The target is a lipocalin from Rhodobacterales.

Target sequence: MHKPCTSRTPPVHRRSAALAGLLLLFAGCGGFGEAPGYRDPEAPIAATTRFEPAEFAGTYYVVAAFVAEGQAPHALPVTYAWDSASENFDVGGGPGAPEARFAPLEVIKPGRLRPVGRSGVEDEIWVLWTDADYRTVVISDRAGSFGQILDRNPGGSPDRIAAARDILDWYGFDLSKLEMAK

Starting minibinder sequence: DDVDEIFDRFLELLEKYAGDDEERREKVRRYARIMEEVKDRVSPAMVRQLRRARRRLERLEEDGDLSAERLFLRMDFIIELLVDYVEEEEEDE

Structure prediction before any mutation:
Amino acid sequence: MHKPCTSRTPPVHRRSAALAGLLLLFAGCGGFGEAPGYRDPEAPIAATTRFEPAEFAGTYYVVAAFVAEGQAPHALPVTYAWDSASENFDVGGGPGAPEARFAPLEVIKPGRLRPVGRSGVEDEIWVLWTDADYRTVVISDRAGSFGQILDRNPGGSPDRIAAARDILDWYGFDLSKLEMAK
Amino acid sequence: DDVDEIFDRFLELLEKYAGDDEERREKVRRYARIMEEVKDRVSPAMVRQLRRARRRLERLEEDGDLSAERLFLRMDFIIELLVDYVEEEEEDE
């Protein structure tokens, strides 16, 4: 009559209950169990209509990102490899780059990328802005649970990073939660 | 502020920071034409966003943090949004 799952169940349930309790405390009367929001959900947001997959393709570094308190943007390169035949991006980079798990990404509209097998707009990855030469990129999801400034150079450019921060602000992101690389 | 006052302020900043750079001066003329074309079509929500952007640029200038490159990158973004706004309305009818 002993359950084999007793030794596995309590630790998971206690951790899950503690996390749920913590989320309830932080939310007070409101949101529960959802990813942290780095942007005002009432603000408008749009993907760039000027989007050329072949120009977007290539390797970027995360020069800034919204991350949990006490964390930093990862330092791994991220490569978006365009396949014109499938109209998909493969996403790779250094070992363990978290963006690789989104691949393959289909382009469903300019600047709107969707992981194959997903169907919700909240699963999409939106390119919000690039400079004219696709050196600096602002990328997020619609909800603002994810957001990054990417640059072809690991150090970026002060003026392009400043413009990218202004664009995140335009779209209602809380810049006090944006962590710079290094 | 109405949209005319906001656009006039953007153009003042753009002309100041373009200086003698011919490429930037051509951009300012192009931006002015686009602003004139769209000013009667911007929604109240867009006007609020533009007003916020003007305040941000004014603070950056006061603080000595505004450069020509930052200004023109920001304005390229705003102009692209305004063009897209007009094109979406034309597609609807």

All structures and outcomes below were computed, so each verdict reflects a prediction rather than a laboratory measurement.

## Variant 1: R70K

Arg70, in binder helix 4, lay against target Ala162 and formed a salt bridge with Asp166. Replacing it with lysine made predicted binding much weaker. Lys70 only grazed target Asp159, which lost its contacts with binder Ser67 and Glu69. Positive charge alone was evidently insufficient, perhaps because the bridge needed arginine's reach and broad guanidinium group.

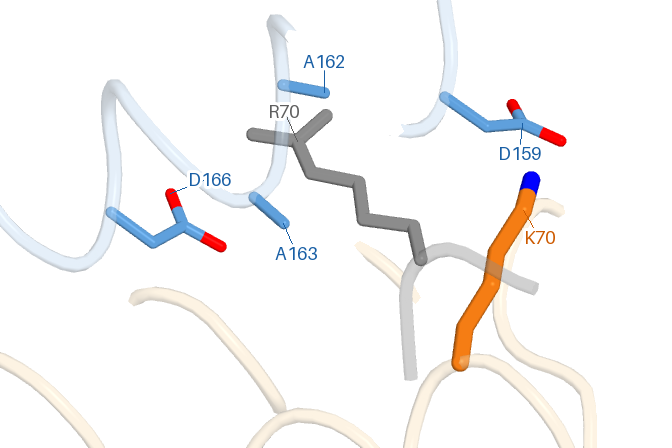
R70K near target Asp159, Ala162 and Asp166, with the old side chain gray, the new one orange and target residues blue. Dashes in these pictures mark polar contacts in a single prediction; only those that persist from model to model count as bonds in the text.

## Variant 2: E69N, L73Y, F77W

In helix 4, Glu69 sat against the like-charged target Asp159, Leu73 against Arg160 and Ala163, and Phe77 among Trp129, Ile167, Trp170 and Tyr171. Predicted affinity decreased sharply, and the binder could not be placed reliably. The larger aromatics may have overfilled this mostly hydrophobic surface, although no mutation was isolated.

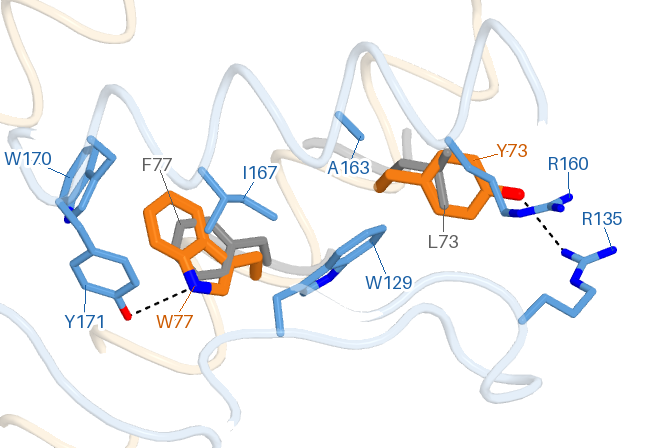
L73Y and F77W with target Trp129, Arg160, Ala163, Ile167, Trp170 and Tyr171.

## Variant 3: L50E, R56Y, L73Q

In helix 3, Leu50 brushed target Trp170 and Arg56 paired with Asp169, while Leu73 of helix 4 met Arg160 and Ala163. Predicted binding was far weaker. The binder shifted, Tyr56 settled against target Asp166 and Trp170, and neither Glu50 nor Gln73 held a contact. Losing hydrophobic side chains and a salt bridge together probably loosened the fit.

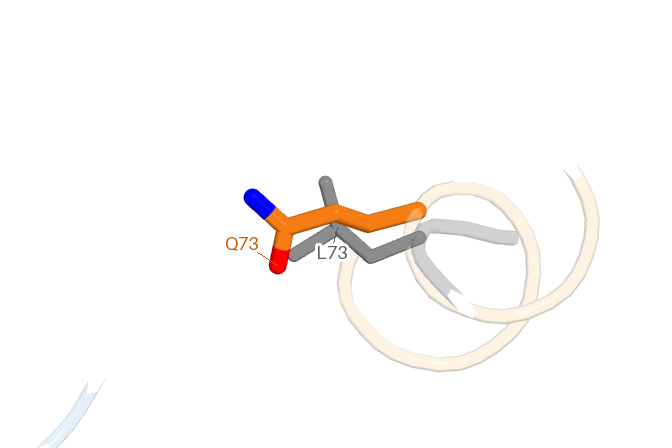
L73Q, with the old binder overlaid on the new pose and no target residue close enough to draw.

## Variant 4: D21N, E62R, E89A

Binder Asp21 in a loop, Glu62 in helix 3 and Glu89 in helix 4 had no persistent contact with the target. Predicted affinity increased, and this became the best design so far. The replacements made no lasting contacts either, leaving the gain unexplained, though a less negative binder might suit the aspartate-rich site.

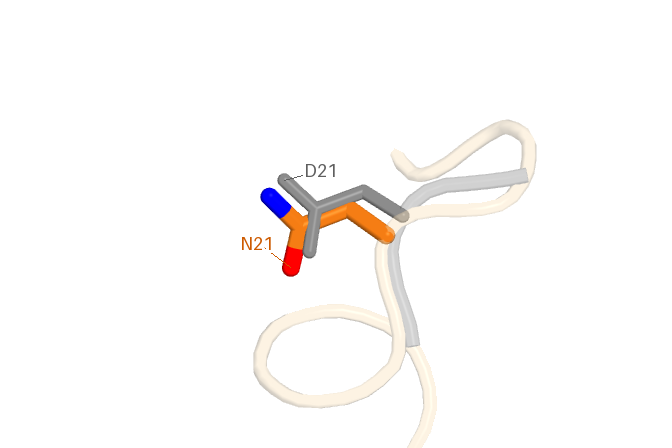
D21N, with no target residue near enough to show.

## Variant 5: R52Y, E80Y

Arg52 in helix 3 formed a salt bridge with target Asp169, as did Glu80 in helix 4 with target Arg50. With tyrosine at both positions, predicted binding was weaker. Each tyrosine hydrogen-bonded to the original partner, and binder Asp76 paired with target Arg50, but these contacts apparently did not compensate for the lost charge pairs.

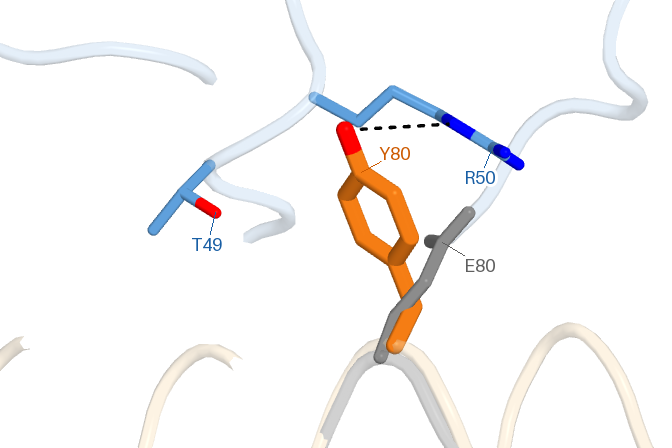
E80Y beside target Thr49 and Arg50.

## Variant 6: E69Q, I78Y, E80D

Along helix 4, Glu69 adjoined target Asp159, Ile78 touched Trp170 and Glu80 paired with Arg50. The result was a large decrease in predicted affinity, with no dependable binding pose. Crowding by Tyr78 or the shorter reach of Asp80 could have contributed.

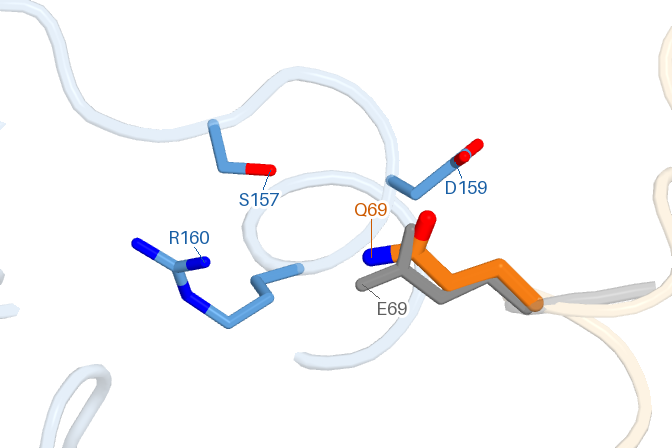
E69Q near target Ser157, Asp159 and Arg160, with the variant superimposed on the earlier design's pose.

## Variant 7: Q49E, E80R

Gln49 in helix 3 rested against target Trp170 and hydrogen-bonded to its backbone, while binder Glu80 paired with Arg50. Predicted binding became much weaker. Glu49 lost the hydrogen bond, binder Met46 and Ile78 left Trp170, and Arg80 faced target Arg50. Charge repulsion and the loss of glutamine's hydrogen-bond donor were both plausible causes.

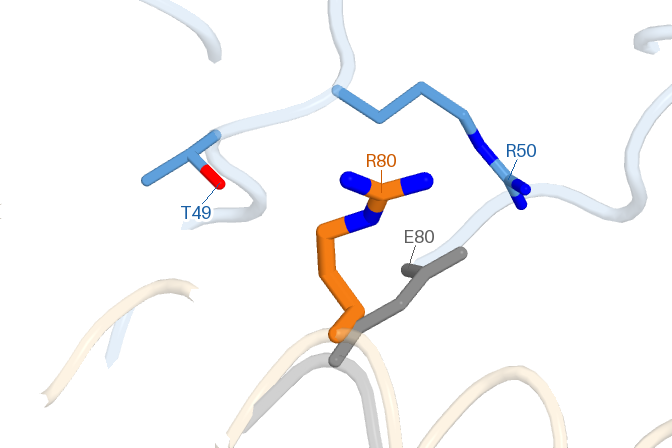
E80R next to target Thr49 and Arg50.

## Variant 8: R52Y, L60E, E80Q

Binder Arg52 and Glu80 bridged to target Asp169 and Arg50, and Leu60 in helix 3 lightly touched Asp166. Predicted affinity fell steeply. Both bridges disappeared, although Gln80 hydrogen-bonded to target Thr49. Glu60 placed a negative charge beside target Asp166, and binder Arg70 switched from Asp166 to Asp159, suggesting disrupted charge pairing.

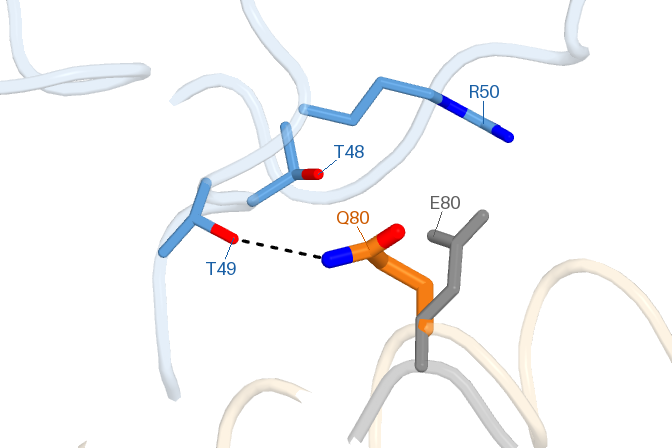
E80Q with target Thr48, Thr49 and Arg50.

## Variant 9: Q49E, L50T, R70A

Binder Gln49 and Leu50 both contacted target Trp170, and Arg70 engaged Ala162 and Asp166. This combination gave far weaker predicted binding. The pose moved, the backbone hydrogen bond and Asp166 bridge were lost, and binder Thr50, Met46 and Ile78 no longer held Trp170. Weakening both regions at once was the likely cause.

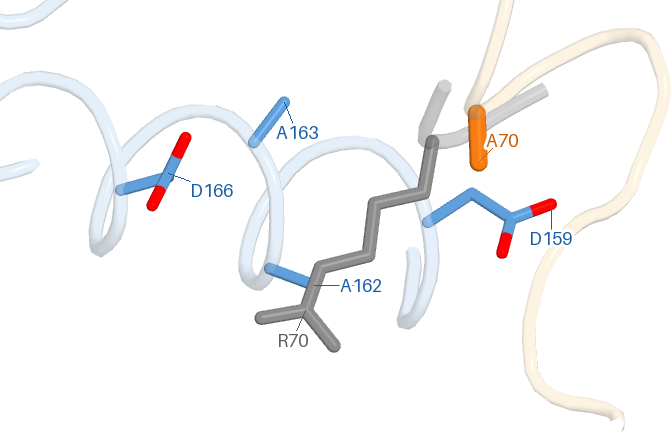
R70A near target Asp159, Ala162, Ala163 and Asp166.

## Variant 10: I78W

Ile78 in binder helix 4 lay against target Trp170. Tryptophan here decreased predicted affinity greatly. Trp78 kept that contact and binder Glu80 gained hydrogen bonds, but binder Met46 lost its hold on Trp170 and Gln49 its backbone hydrogen bond. The bulky ring probably pushed helix 3 away.

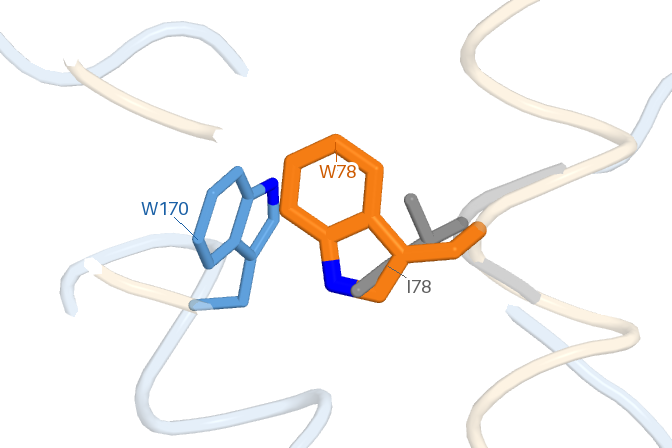
I78W beside target Trp170.

## Variant 11: L60F

Binder Leu60 made only glancing contact with target Asp166. Predicted binding was essentially unchanged with phenylalanine, which was not kept. Phe60 met Asp166 more fully, but an aromatic ring presumably gained little from a carboxylate.

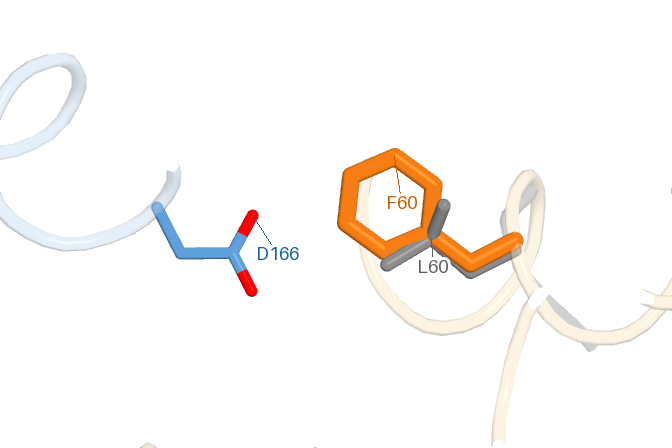
L60F next to target Asp166.

## Variant 12: Q49S, L81I

Gln49 in helix 3 and Leu81 in helix 4 both touched target Trp170, the former also bonding to its backbone. Predicted affinity decreased. Ser49 lost the hydrogen bond, and Ile81 only skimmed target Trp170 and Tyr171. Serine's short reach, isoleucine's different branching or both may have been responsible.

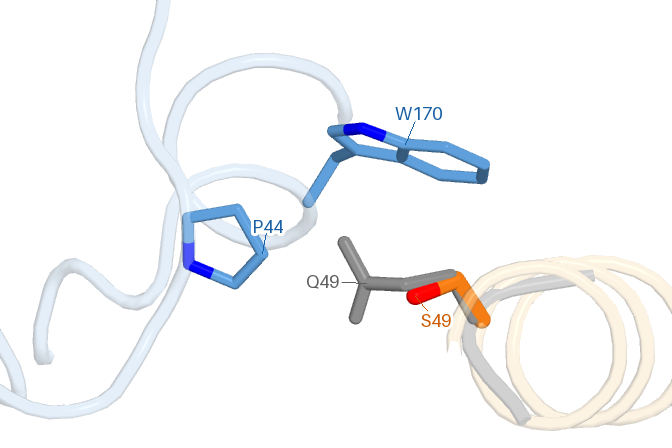
Q49S with target Pro44 and Trp170.

## Variant 13: L60A

Binder Leu60, at the fringe of target Asp166, was shortened to alanine. Predicted binding was stronger, making this the best design so far. Ala60 had no lasting contact, but binder Arg56 gave up its Asp169 bridge and moved against target Asp166, near Arg165, while Gln49 reached target Pro44. The smaller residue may have let helix 3 settle differently, although phenylalanine had shown that bulk itself carried no clear penalty.

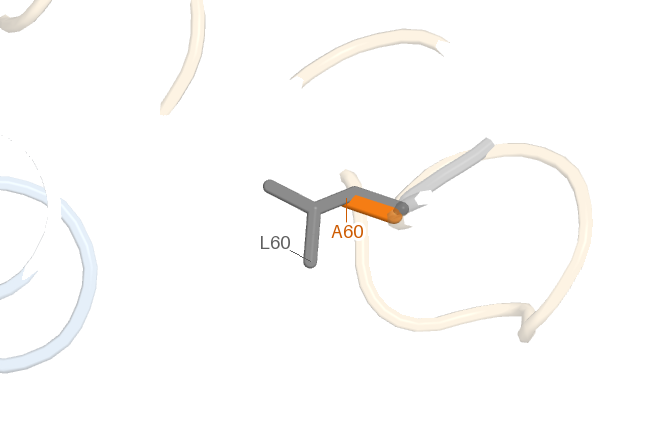
L60A, with the old binder overlaid on the new pose and no target residue within drawing range.

## Variant 14: D65E, D84N, A89E

Asp84 in helix 4 hydrogen-bonded to target Thr49, whereas binder Asp65, in a loop, and Ala89 had no steady partners. Predicted affinity held level, and the mutations were not retained. Asn84 preserved the hydrogen bond, suggesting that it did not require a charge.

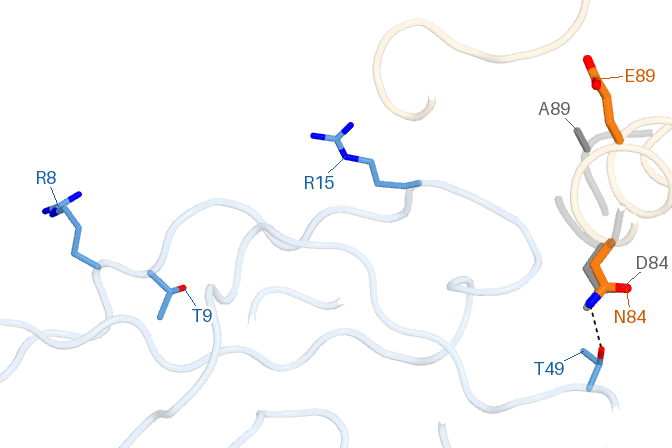
D84N and A89E with target Arg8, Thr9, Arg15 and Thr49.

## Variant 15: E88Q, E93K

Glu88 in helix 4 and Glu93 at the binder's C-terminus made no consistent target contacts. Predicted binding stayed about the same, so neither mutation was kept. The new residues were also unengaged, and removing negative charge was evidently not a general route to improvement.

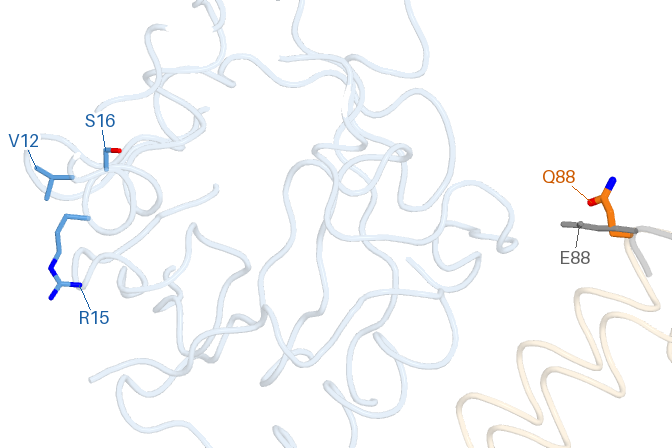
E88Q near target Val12, Arg15 and Ser16.

## Variant 16: R74V, Y85F

In helix 4, Arg74 leaned against target Asp166 and Trp170 without forming a salt bridge, and Tyr85 had no stable contact. Predicted affinity increased, and the variant became the best design so far. Val74 contacted target Ala163 and Asp166, while Phe85 remained unengaged. A compact hydrophobic residue may have fitted the target helix better, but the two effects were not separated.

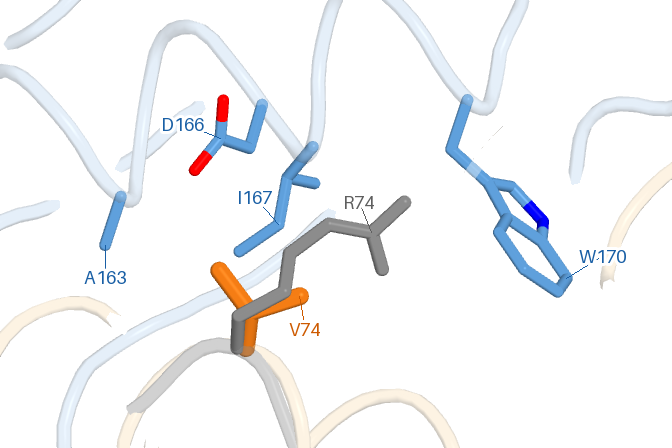
R74V with target Ala163, Asp166, Ile167 and Trp170.

## Variant 17: A53G

Ala53 in binder helix 3 rested against target Trp170. Glycine left predicted binding practically unchanged and was not adopted. The contact faded and binder Gln49 lost its backbone hydrogen bond, while Glu80 lay closer against target Arg50. That bond thus appeared dispensable in this setting.

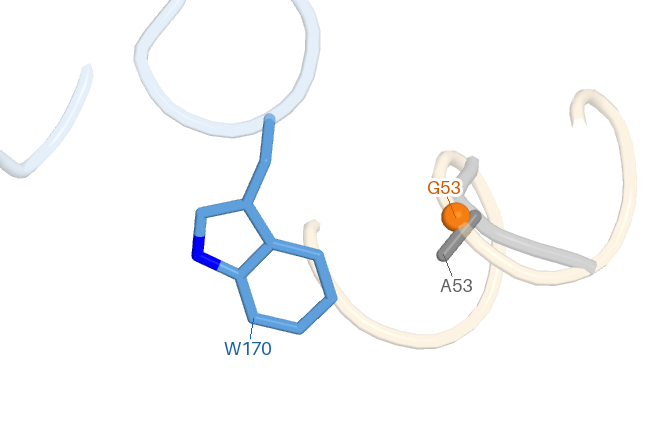
A53G beside target Trp170.

## Variant 18: R52S, R56Y

Binder Arg52 held target Asp169 through a salt bridge and a backbone hydrogen bond, and Arg56 now bridged to Asp166. Predicted binding was much weaker. Ser52 lost contact and Tyr56 merely lay against Asp166, probably leaving this acidic patch short of positive partners.

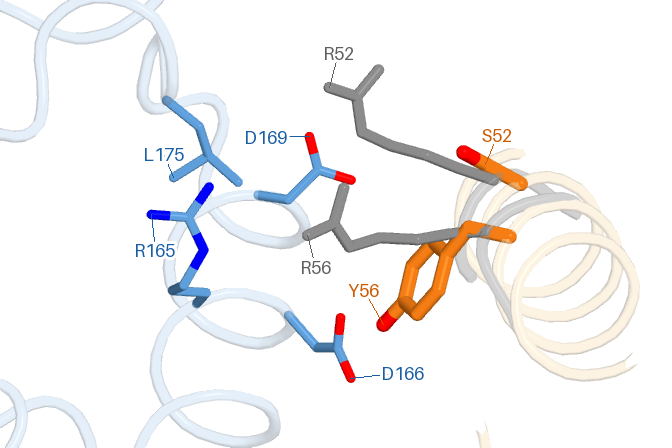
R52S and R56Y with target Arg165, Asp166, Asp169 and Leu175.

## The final design and what the target favors

Variant 16 was the best overall, carrying D21N, L60A, E62R, R74V, Y85F and E89A. Its interface was modelled confidently, and its predicted binding was much stronger than that of the starting design.

Final sequence: DDVDEIFDRFLELLEKYAGDNEERREKVRRYARIMEEVKDRVSPAMVRQLRRARRRLERAERDGDLSAERLFLVMDFIIELLVDFVEEAEEDE

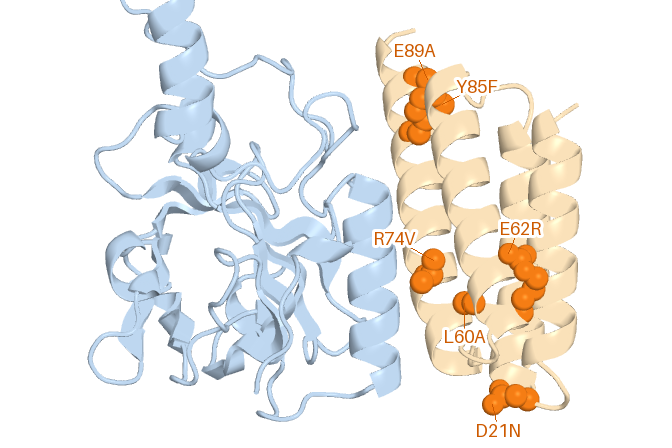
The final complex, with the target pale blue, the binder pale orange and side chains that differ from the start as orange spheres.

The predictions favored a close hydrophobic fit around target Trp170, supplied by binder Met46, Leu50, Ala53, Phe77, Ile78 and Leu81, with Gln49 adding a backbone hydrogen bond. Binder Leu73, Val74 and Phe77 extended this surface across target Trp129, Ala163, Ile167 and Tyr171. Around it, the preferred arrangement was arginine at binder positions 52, 56 and 70 facing target Asp166 and Asp169, glutamate at 80 facing Arg50, and a hydrogen-bonding residue at 84 for Thr49. Alanine was favored at the peripheral position 60.

The predictions argued against tryptophan at binder position 78 and lysine at 70. From combined mutations, and so less certainly, they also disfavored larger aromatics at 73 and 77, polar residues at 50 and 73, replacing Gln49, removing the salt bridges, and placing like charges opposite target Arg50 or Asp166.